Designing a minibinder for a Paenibacillus TetR/AcrR family regulator

A cysteine sits among leucines, isoleucines and methionines on a largely helical surface of the target, a TetR/AcrR family transcriptional regulator C-terminal domain-containing protein from Paenibacillus. Against this surface lies a 66-residue minibinder with two helices.

Target sequence: MDLVDSLIFEINQKLLPYTNELTGKAKEPQKFIKVLFEVIFQQRNIYKALQSAKFDHVILDCLNEMMLSTAHDKSDENVYRIYFKAGALYNVLLKWIQSDFAKSIDEMTKICLEVYHTPMSQE

Starting binder: SDEEEEEEIMEKLYEIQKKMVREVIEELEEEDDDDDDDEEEEIEELLQAAASFPYVAALIAIFLAN

The predicted pose of the binder on its target:
């Protein structure tokens, strides 16, 4: 096992509790959004280091590739929709990290749901 | 099945983790830098971030792609 494989194994062991959220709860978007922000916040020092090191192209490529690989509709038009969604979420995550996580996980979850789902009827 | 979907997702996640970590290593090797102690700790944090970020992308992908 090379050093890259060893690093990934160690990280995956620390993130293993969230693996159940990847497959077992895919039908409840609120829980996925909350777990997303929980994982980022739990490892916030690591993600702050990644953002400050000018690896934006690597991060965005990762998002695009993951979203394309899981998409049911791989038509050319839907590829642009996926890039749009990935870019928007990437920008929101960067803002949250840059603010030193100023908003709570619950606040971030509600904001993301409103942007990607039907807005709440109240206001 | 749910077991087949989970295994496929985890295999893809592992592939992307390797790709991202190796790309970060390549970017760091292209820099002409002096090795000092502070830089080594920062490099390790970057590699950990590169390995862990694809988990975030997988959660995003499941939510937004479907």
């Amino acid at each position: 096992m090379d050093l890259v494989d060893s690093l990934i194994f160690e990280i995956n062991q620390k993130l293993l509790p969230y693996t159940n959220e990847l497959t077992g709860k895919a039908k409840e978007p609120q829980k996925f959004i909350k777990v997303l922000f929980e994982v980022i916040f739990q490892q916030r020092n690591i993600y702050k280091a990644l953002q400050s090191a000018k690896f934006d192209h690597v991060i965005l490529d990762c998002l695009n590739e993951m979203m394309l690989s899981t998409a049911h509709d791989k038509s050319d038009e839907n590829v642009y929709r996926i890039y749009f969604k990935a870019g928007a979420l990437y920008n929101v995550l960067l803002k949250w990290i840059q603010s030193d996580f100023a908003k709570s996980i619950d606040e971030m979850t509600k904001i993301c749901l409103e942007v990607y789902h039907t807005p709440m009827s109240q206001e | 099945s749910d077991e087949e979907e989970e295994e496929e997702i985890m295999e893809k996640l592992y592939e992307i983790q390797k790709k991202m970590v190796r790309e970060v290593i390549e970017e760091l090797e292209e820099e002409d830098d002096d090795d000092d102690d502070d830089e080594e700790e920062e490099i390790e944090e970057l590699l950990q971030a590169a390995a862990s970020f694809p988990y975030v992308a997988a959660l995003i992908a499941i939510f937004l792609a479907n």

Every structure and binding effect here is computed rather than measured. Each design makes its substitutions in the template, meaning the best binder so far.

1. Is the I9M and V24P variant a weaker or stronger partner for the target? Far weaker, the prediction says. In the binder's first helix, I9 has no steady contact, while V24 rests against the target's F55. The variant finds no reliable binding position. Proline disrupts helices and is the likelier culprit, though the pairing leaves that unproven.

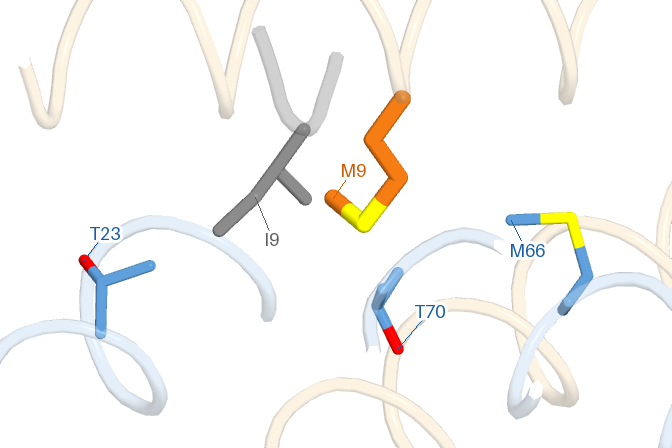
I9M near target T23, M66 and T70, with the old side chain gray, the new one orange and target residues blue. Only one of the repeated predictions is pictured each time, with dashes for its possible hydrogen bonds; the text counts only contacts that most of the models share.

2. Could you advise me whether A61Y weakens or strengthens the binder's grip? It is predicted to weaken it. A61, in the second helix, nestles against the target's M67 and T70, and tyrosine keeps only M67. The ring is probably too bulky for a spot where alanine lets the helices lie close.

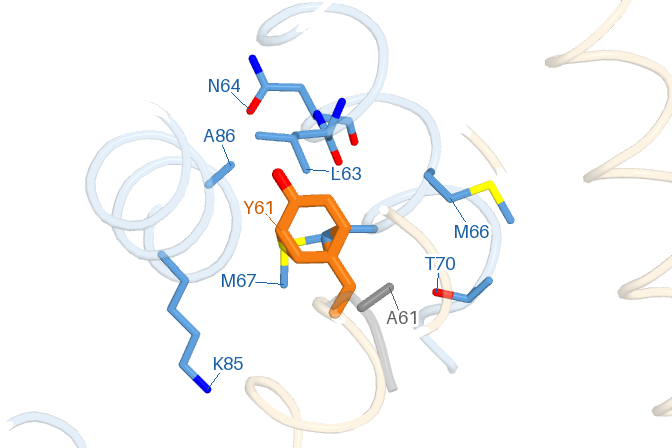
A61Y among target residues including M66, M67, T70 and K85.

3. If you tried E23Q, what outcome for binding would you anticipate? Essentially no change is predicted. E23, in the first helix, leans on the target's V58, whereas glutamine holds no lasting contact. Neither that touch nor the negative charge seems to matter much, and the template keeps E23.

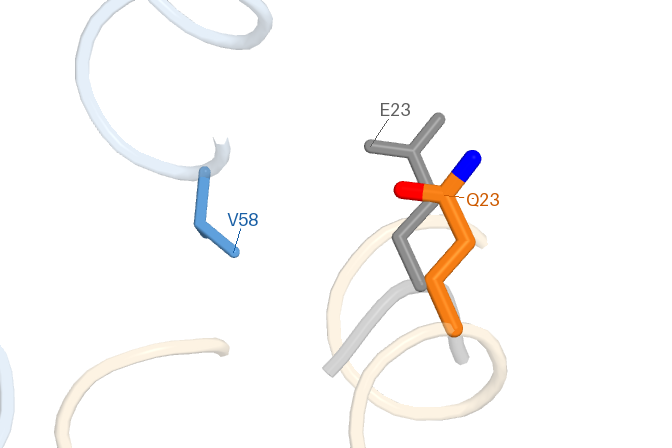
E23Q beside target V58.

4. Would you tell me whether the I60S variant binds more tightly or more loosely than the template? Neither; it is predicted to bind about as well. I60, in the second helix, meets the target's L36, M67 and L89, which the small, polar serine only grazes. Meanwhile the binder's F53 gains a backbone hydrogen bond to target Y47 and a contact with target L93, which may offset the loss. The template is unchanged.

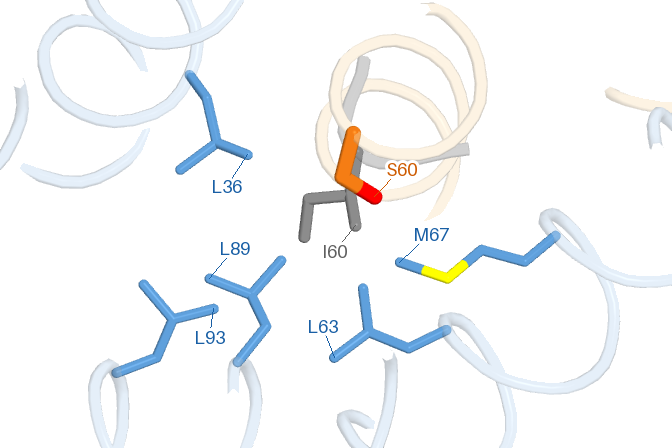
I60S facing target L36, L63, M67, L89 and L93.

5. Tell me whether V24E affects how the binder binds. It seems to: predicted binding weakens. Glutamate still touches the target's F55, as valine does, but the binder's E27, a turn along the first helix, loses its contact with that ring and its hydrogen bond to target H57. A negative charge may sit poorly beside both an aromatic ring and another glutamate.

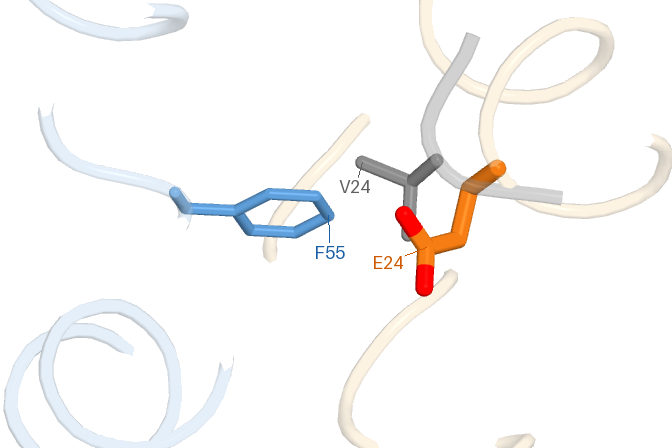
V24E next to target F55.

6. What is the binding consequence of Q17L with F63L? Decline, and the predicted drop is steep. Q17, in the first helix, lies against the target's I8 and hydrogen-bonds to its N12. F63, in the second, touches target P29, F32, I33, Y116 and H117. With both replaced, no convincing complex forms. Leucine cannot make glutamine's hydrogen bond, but the blame cannot be assigned to either substitution alone.

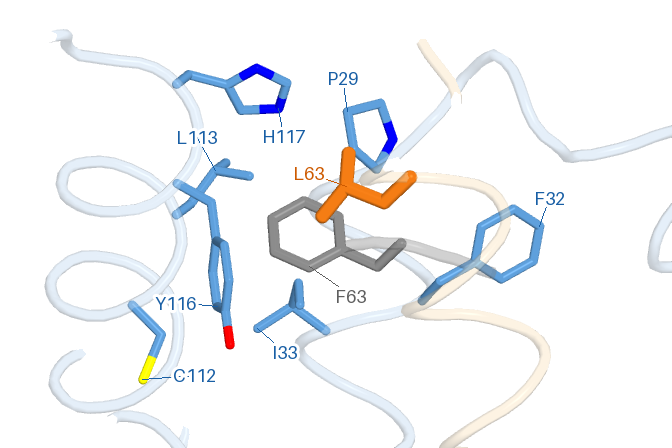
F63L among target residues including P29, F32, I33, Y116 and H117.

7. Is the R22A and E27K variant a weaker or stronger partner? Apparently neither, as modelled. Both positions are in the first helix. Alanine gives up R22's salt bridge to the target's D2, and lysine drops E27's hydrogen bond to target H57 while still lying on target F55. These polar links look dispensable, perhaps because water competes for them. Neither substitution is kept.

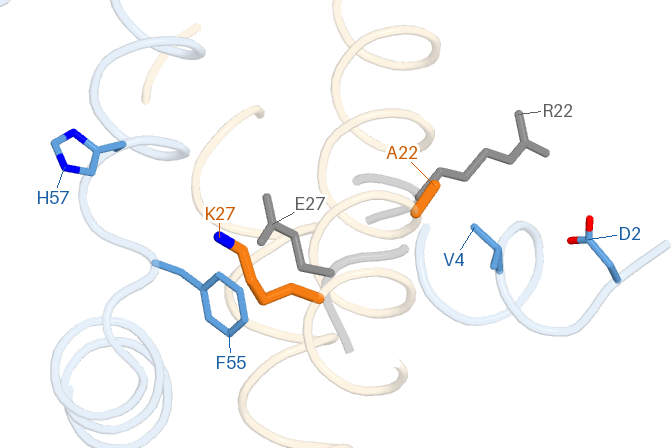
E27K and R22A with target D2, V4, F55 and H57.

8. Does L47D weaken or strengthen the grip? The prediction is that it weakens it greatly. L47, in the second helix, only brushes the target's L7, yet with aspartate the binder has no dependable placement. So light a contact does not explain the result. Aspartate is a poor helix former, and it may also unsettle packing within the binder.

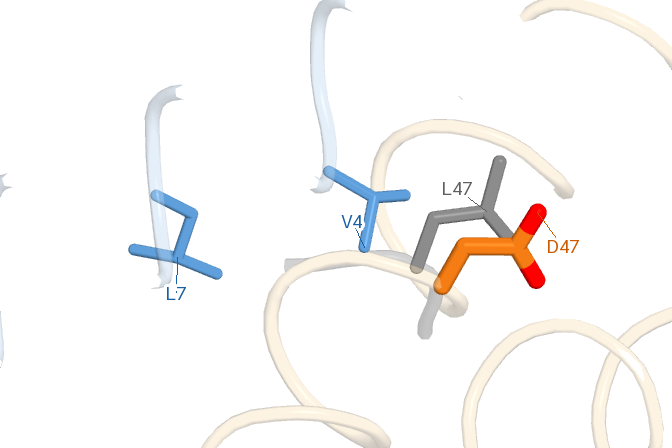
L47D near target V4 and L7.

9. What would you anticipate from K18R together with F63R? A predicted improvement. In the first helix, K18 touches only the target's I8, while arginine also reaches V4 and forms a salt bridge with D5. In the second, R63 keeps only target F32 from phenylalanine's broad set of partners, and the binder's N66 picks up target A71. The new charge pair is a plausible source of the gain, though neither substitution is tested alone. Both enter the template.

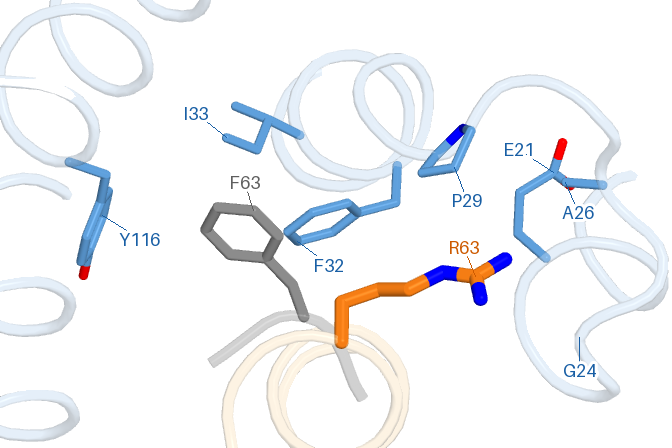
F63R with target residues including G24, A26, P29, F32 and Y116.

10. Does the I16D variant bind more tightly or more loosely than the template? Much more loosely, according to the prediction. I16, in the first helix, covers the target's C62, E65 and M66, and the aspartate variant settles into no trustworthy position. It likely pays twice, losing hydrophobic cover for the sulfur-bearing residues and bringing a like charge up to E65.

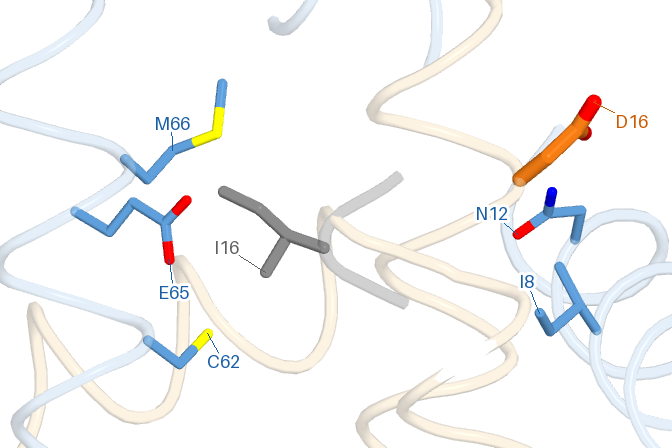
I16D, laid onto the earlier design's pose, near target C62, E65 and M66.

11. Tell me whether Q17F with L59I affects binding. It seems to: modelled binding weakens sharply. The binder's Q17 hydrogen-bonds to target N12 and touches I8, while L59, in the second helix, lies against target L22. The variant yields no credible complex. This second setback involving Q17 hints that its amide matters, although isoleucine's branching close to the backbone could also spoil the fit.

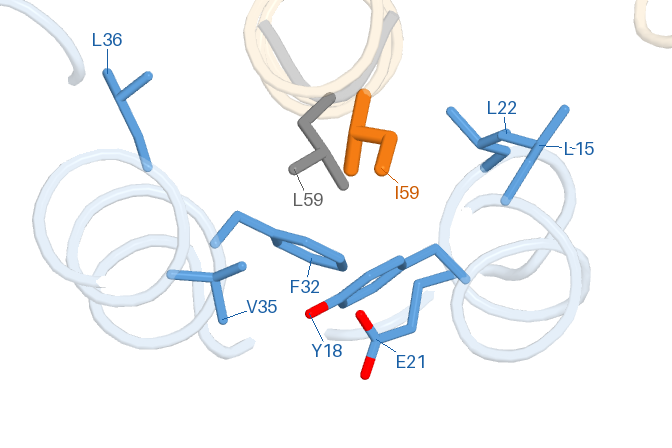
L59I among target residues including L15, L22, F32 and V35.

12. How would you sum up the effect of Y55P with R63S? A large predicted decline. In the second helix, Y55 lies against the target's L15 and Y18 and hydrogen-bonds to the backbone of T19, while R63 touches target F32. No reliable bound arrangement emerges after the change. Proline removes the ring and hydroxyl and probably bends the helix, so little can be concluded about the serine.

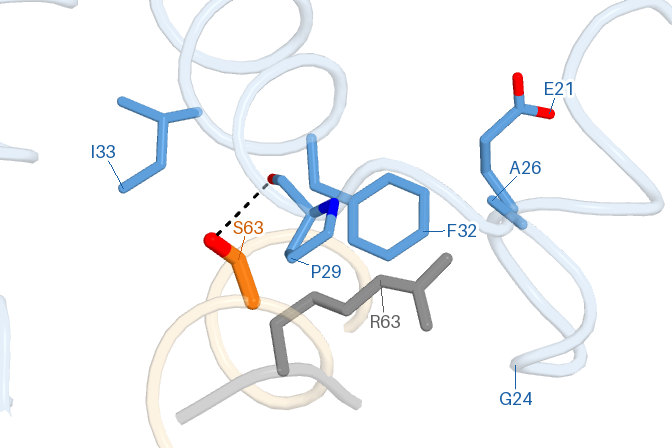
R63S near target residues including G24, A26, P29 and F32.

13. Is the F53M variant a weaker or stronger partner? Stronger, the prediction suggests. F53, in the second helix, meets the target's Y47, I59 and C62. Methionine keeps these, adds target I40 and L63, and makes a backbone hydrogen bond to Y47. Its flexible chain probably follows this hydrophobic pocket better than a rigid ring does. M53 joins the template.

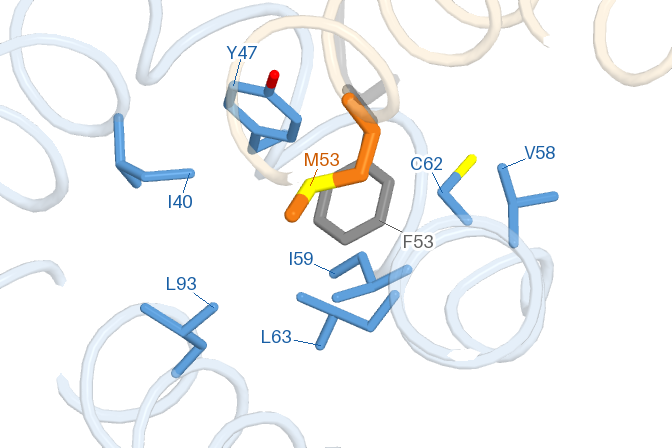
F53M among target residues including I40, Y47, I59, C62 and L63.

14. Could you advise me whether E40F with I60V weakens or strengthens the grip? The pair is predicted to strengthen it. Both are in the second helix. Position 40 has no steady target contact before or after, and valine touches target F32 and L36 just as isoleucine does in the template, so the local contacts do not explain the gain. The first helix may seat differently: the binder's E5 gains a salt bridge to target K25, its I9 meets target L22, and its E6 moves from target T23 to T19. Both substitutions are carried forward.

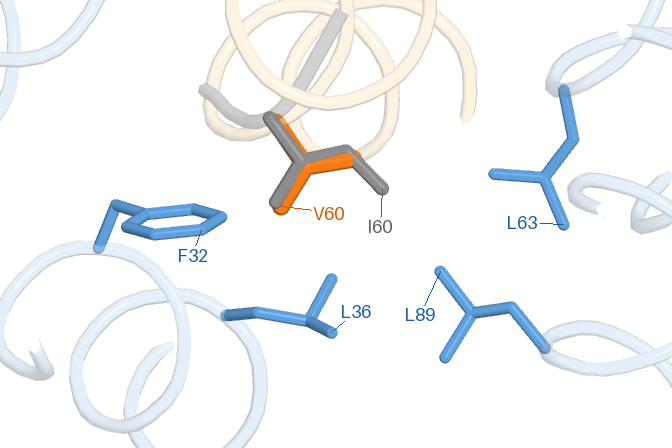
I60V facing target F32, L36, L63 and L89.

15. If you tried A51P with Y55V, what would you anticipate? A severe decline is predicted. In the second helix, A51 tucks against the target's L7, I8 and I11. Y55 touches target N12, L15 and L22 and hydrogen-bonds to T19 and the L15 backbone. The variant has no convincing binding position. Proline may distort the helix, and valine lacks tyrosine's reach and hydroxyl, so either could be responsible.

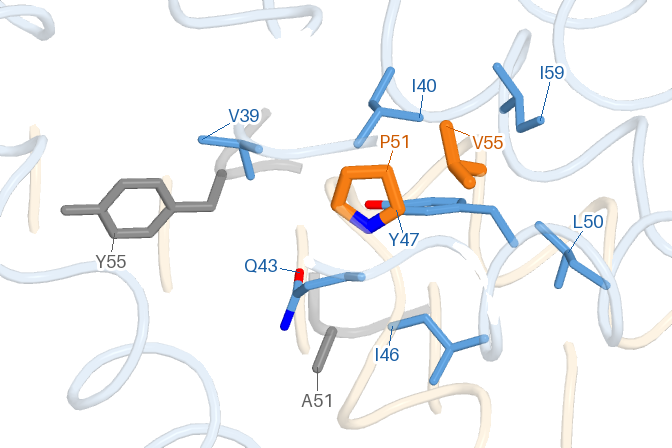
Y55V and A51P, laid onto the earlier design's pose, with target residues including V39, I40, Q43, I46 and Y47.

16. Would you tell me whether A49F with V56I binds more tightly or more loosely than the template? Far more loosely, as computed. In the second helix, phenylalanine keeps A49's contacts with target I46, Y47 and L50 and adds V58 and I59. Isoleucine, however, holds only target V39, losing V56's contacts with L36 and I40. The binder's D2 and E5 also lose their salt bridges to target K25. The added bulk may lever the binder out of its seat despite the new contacts.

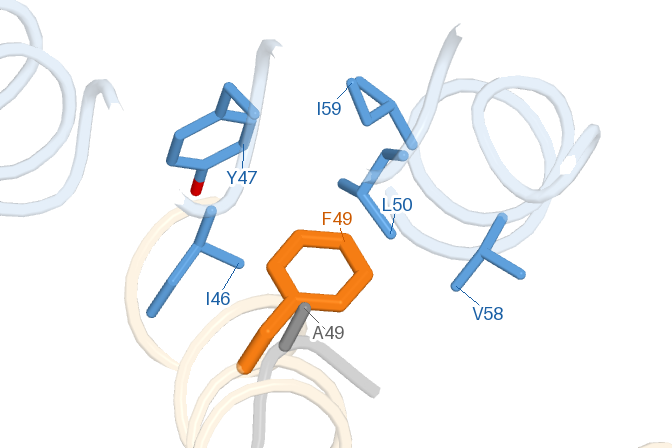
A49F among target I46, Y47, L50, V58 and I59.

17. Tell me whether A50F affects binding. It seems to: predicted binding falls steeply. A50, in the second helix, makes only glancing contact with the target's V58, and with phenylalanine no dependable complex forms. There is probably too little room for a ring, whether against the target or within the binder.

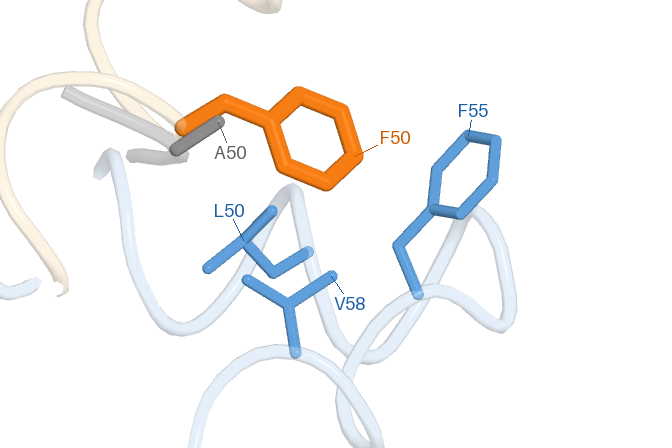
A50F near target L50, F55 and V58.

The best binder overall is design 14, which carries K18R, E40F, F53M, I60V and F63R. It is predicted to bind far better than the starting binder, with a confidently modelled interface.

Final binder: SDEEEEEEIMEKLYEIQRKMVREVIEELEEEDDDDDDDEFEEIEELLQAAASMPYVAALVAIRLAN

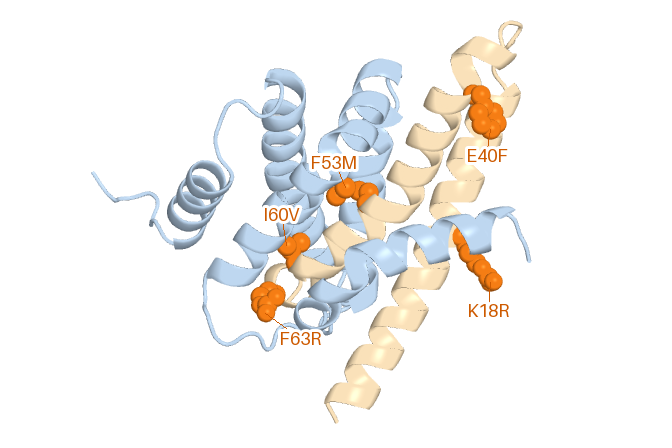
The whole final complex, with the target pale blue, the binder pale orange and the side chains that differ from the start as orange spheres.

What does this target want from a binder? The predictions favor a closely fitted hydrophobic second helix. Flexible methionine at binder position 53 suits the pocket around target Y47, I59, C62 and L63. Alanine suits binder positions 50 and 61, and leucine does far better than aspartate at 47. On the evidence of paired substitutions only, the binder's A49, A51, Y55, V56 and L59 are also worth keeping, with Y55 supplying both a ring and hydrogen bonds.

On the first helix, the predictions favor hydrophobic I16 against target E65 and M66, and V24 against target F55. Less certainly, they favor Q17 bonding to target N12 and R18 pairing with target D5. Binder positions 22, 23, 27 and 60 appear forgiving, and 63 need not be aromatic.

The changes to avoid, as modelled, are acidic side chains at binder positions 16, 24 and 47, aromatic rings in place of the closely fitted alanines, and probably proline within either helix.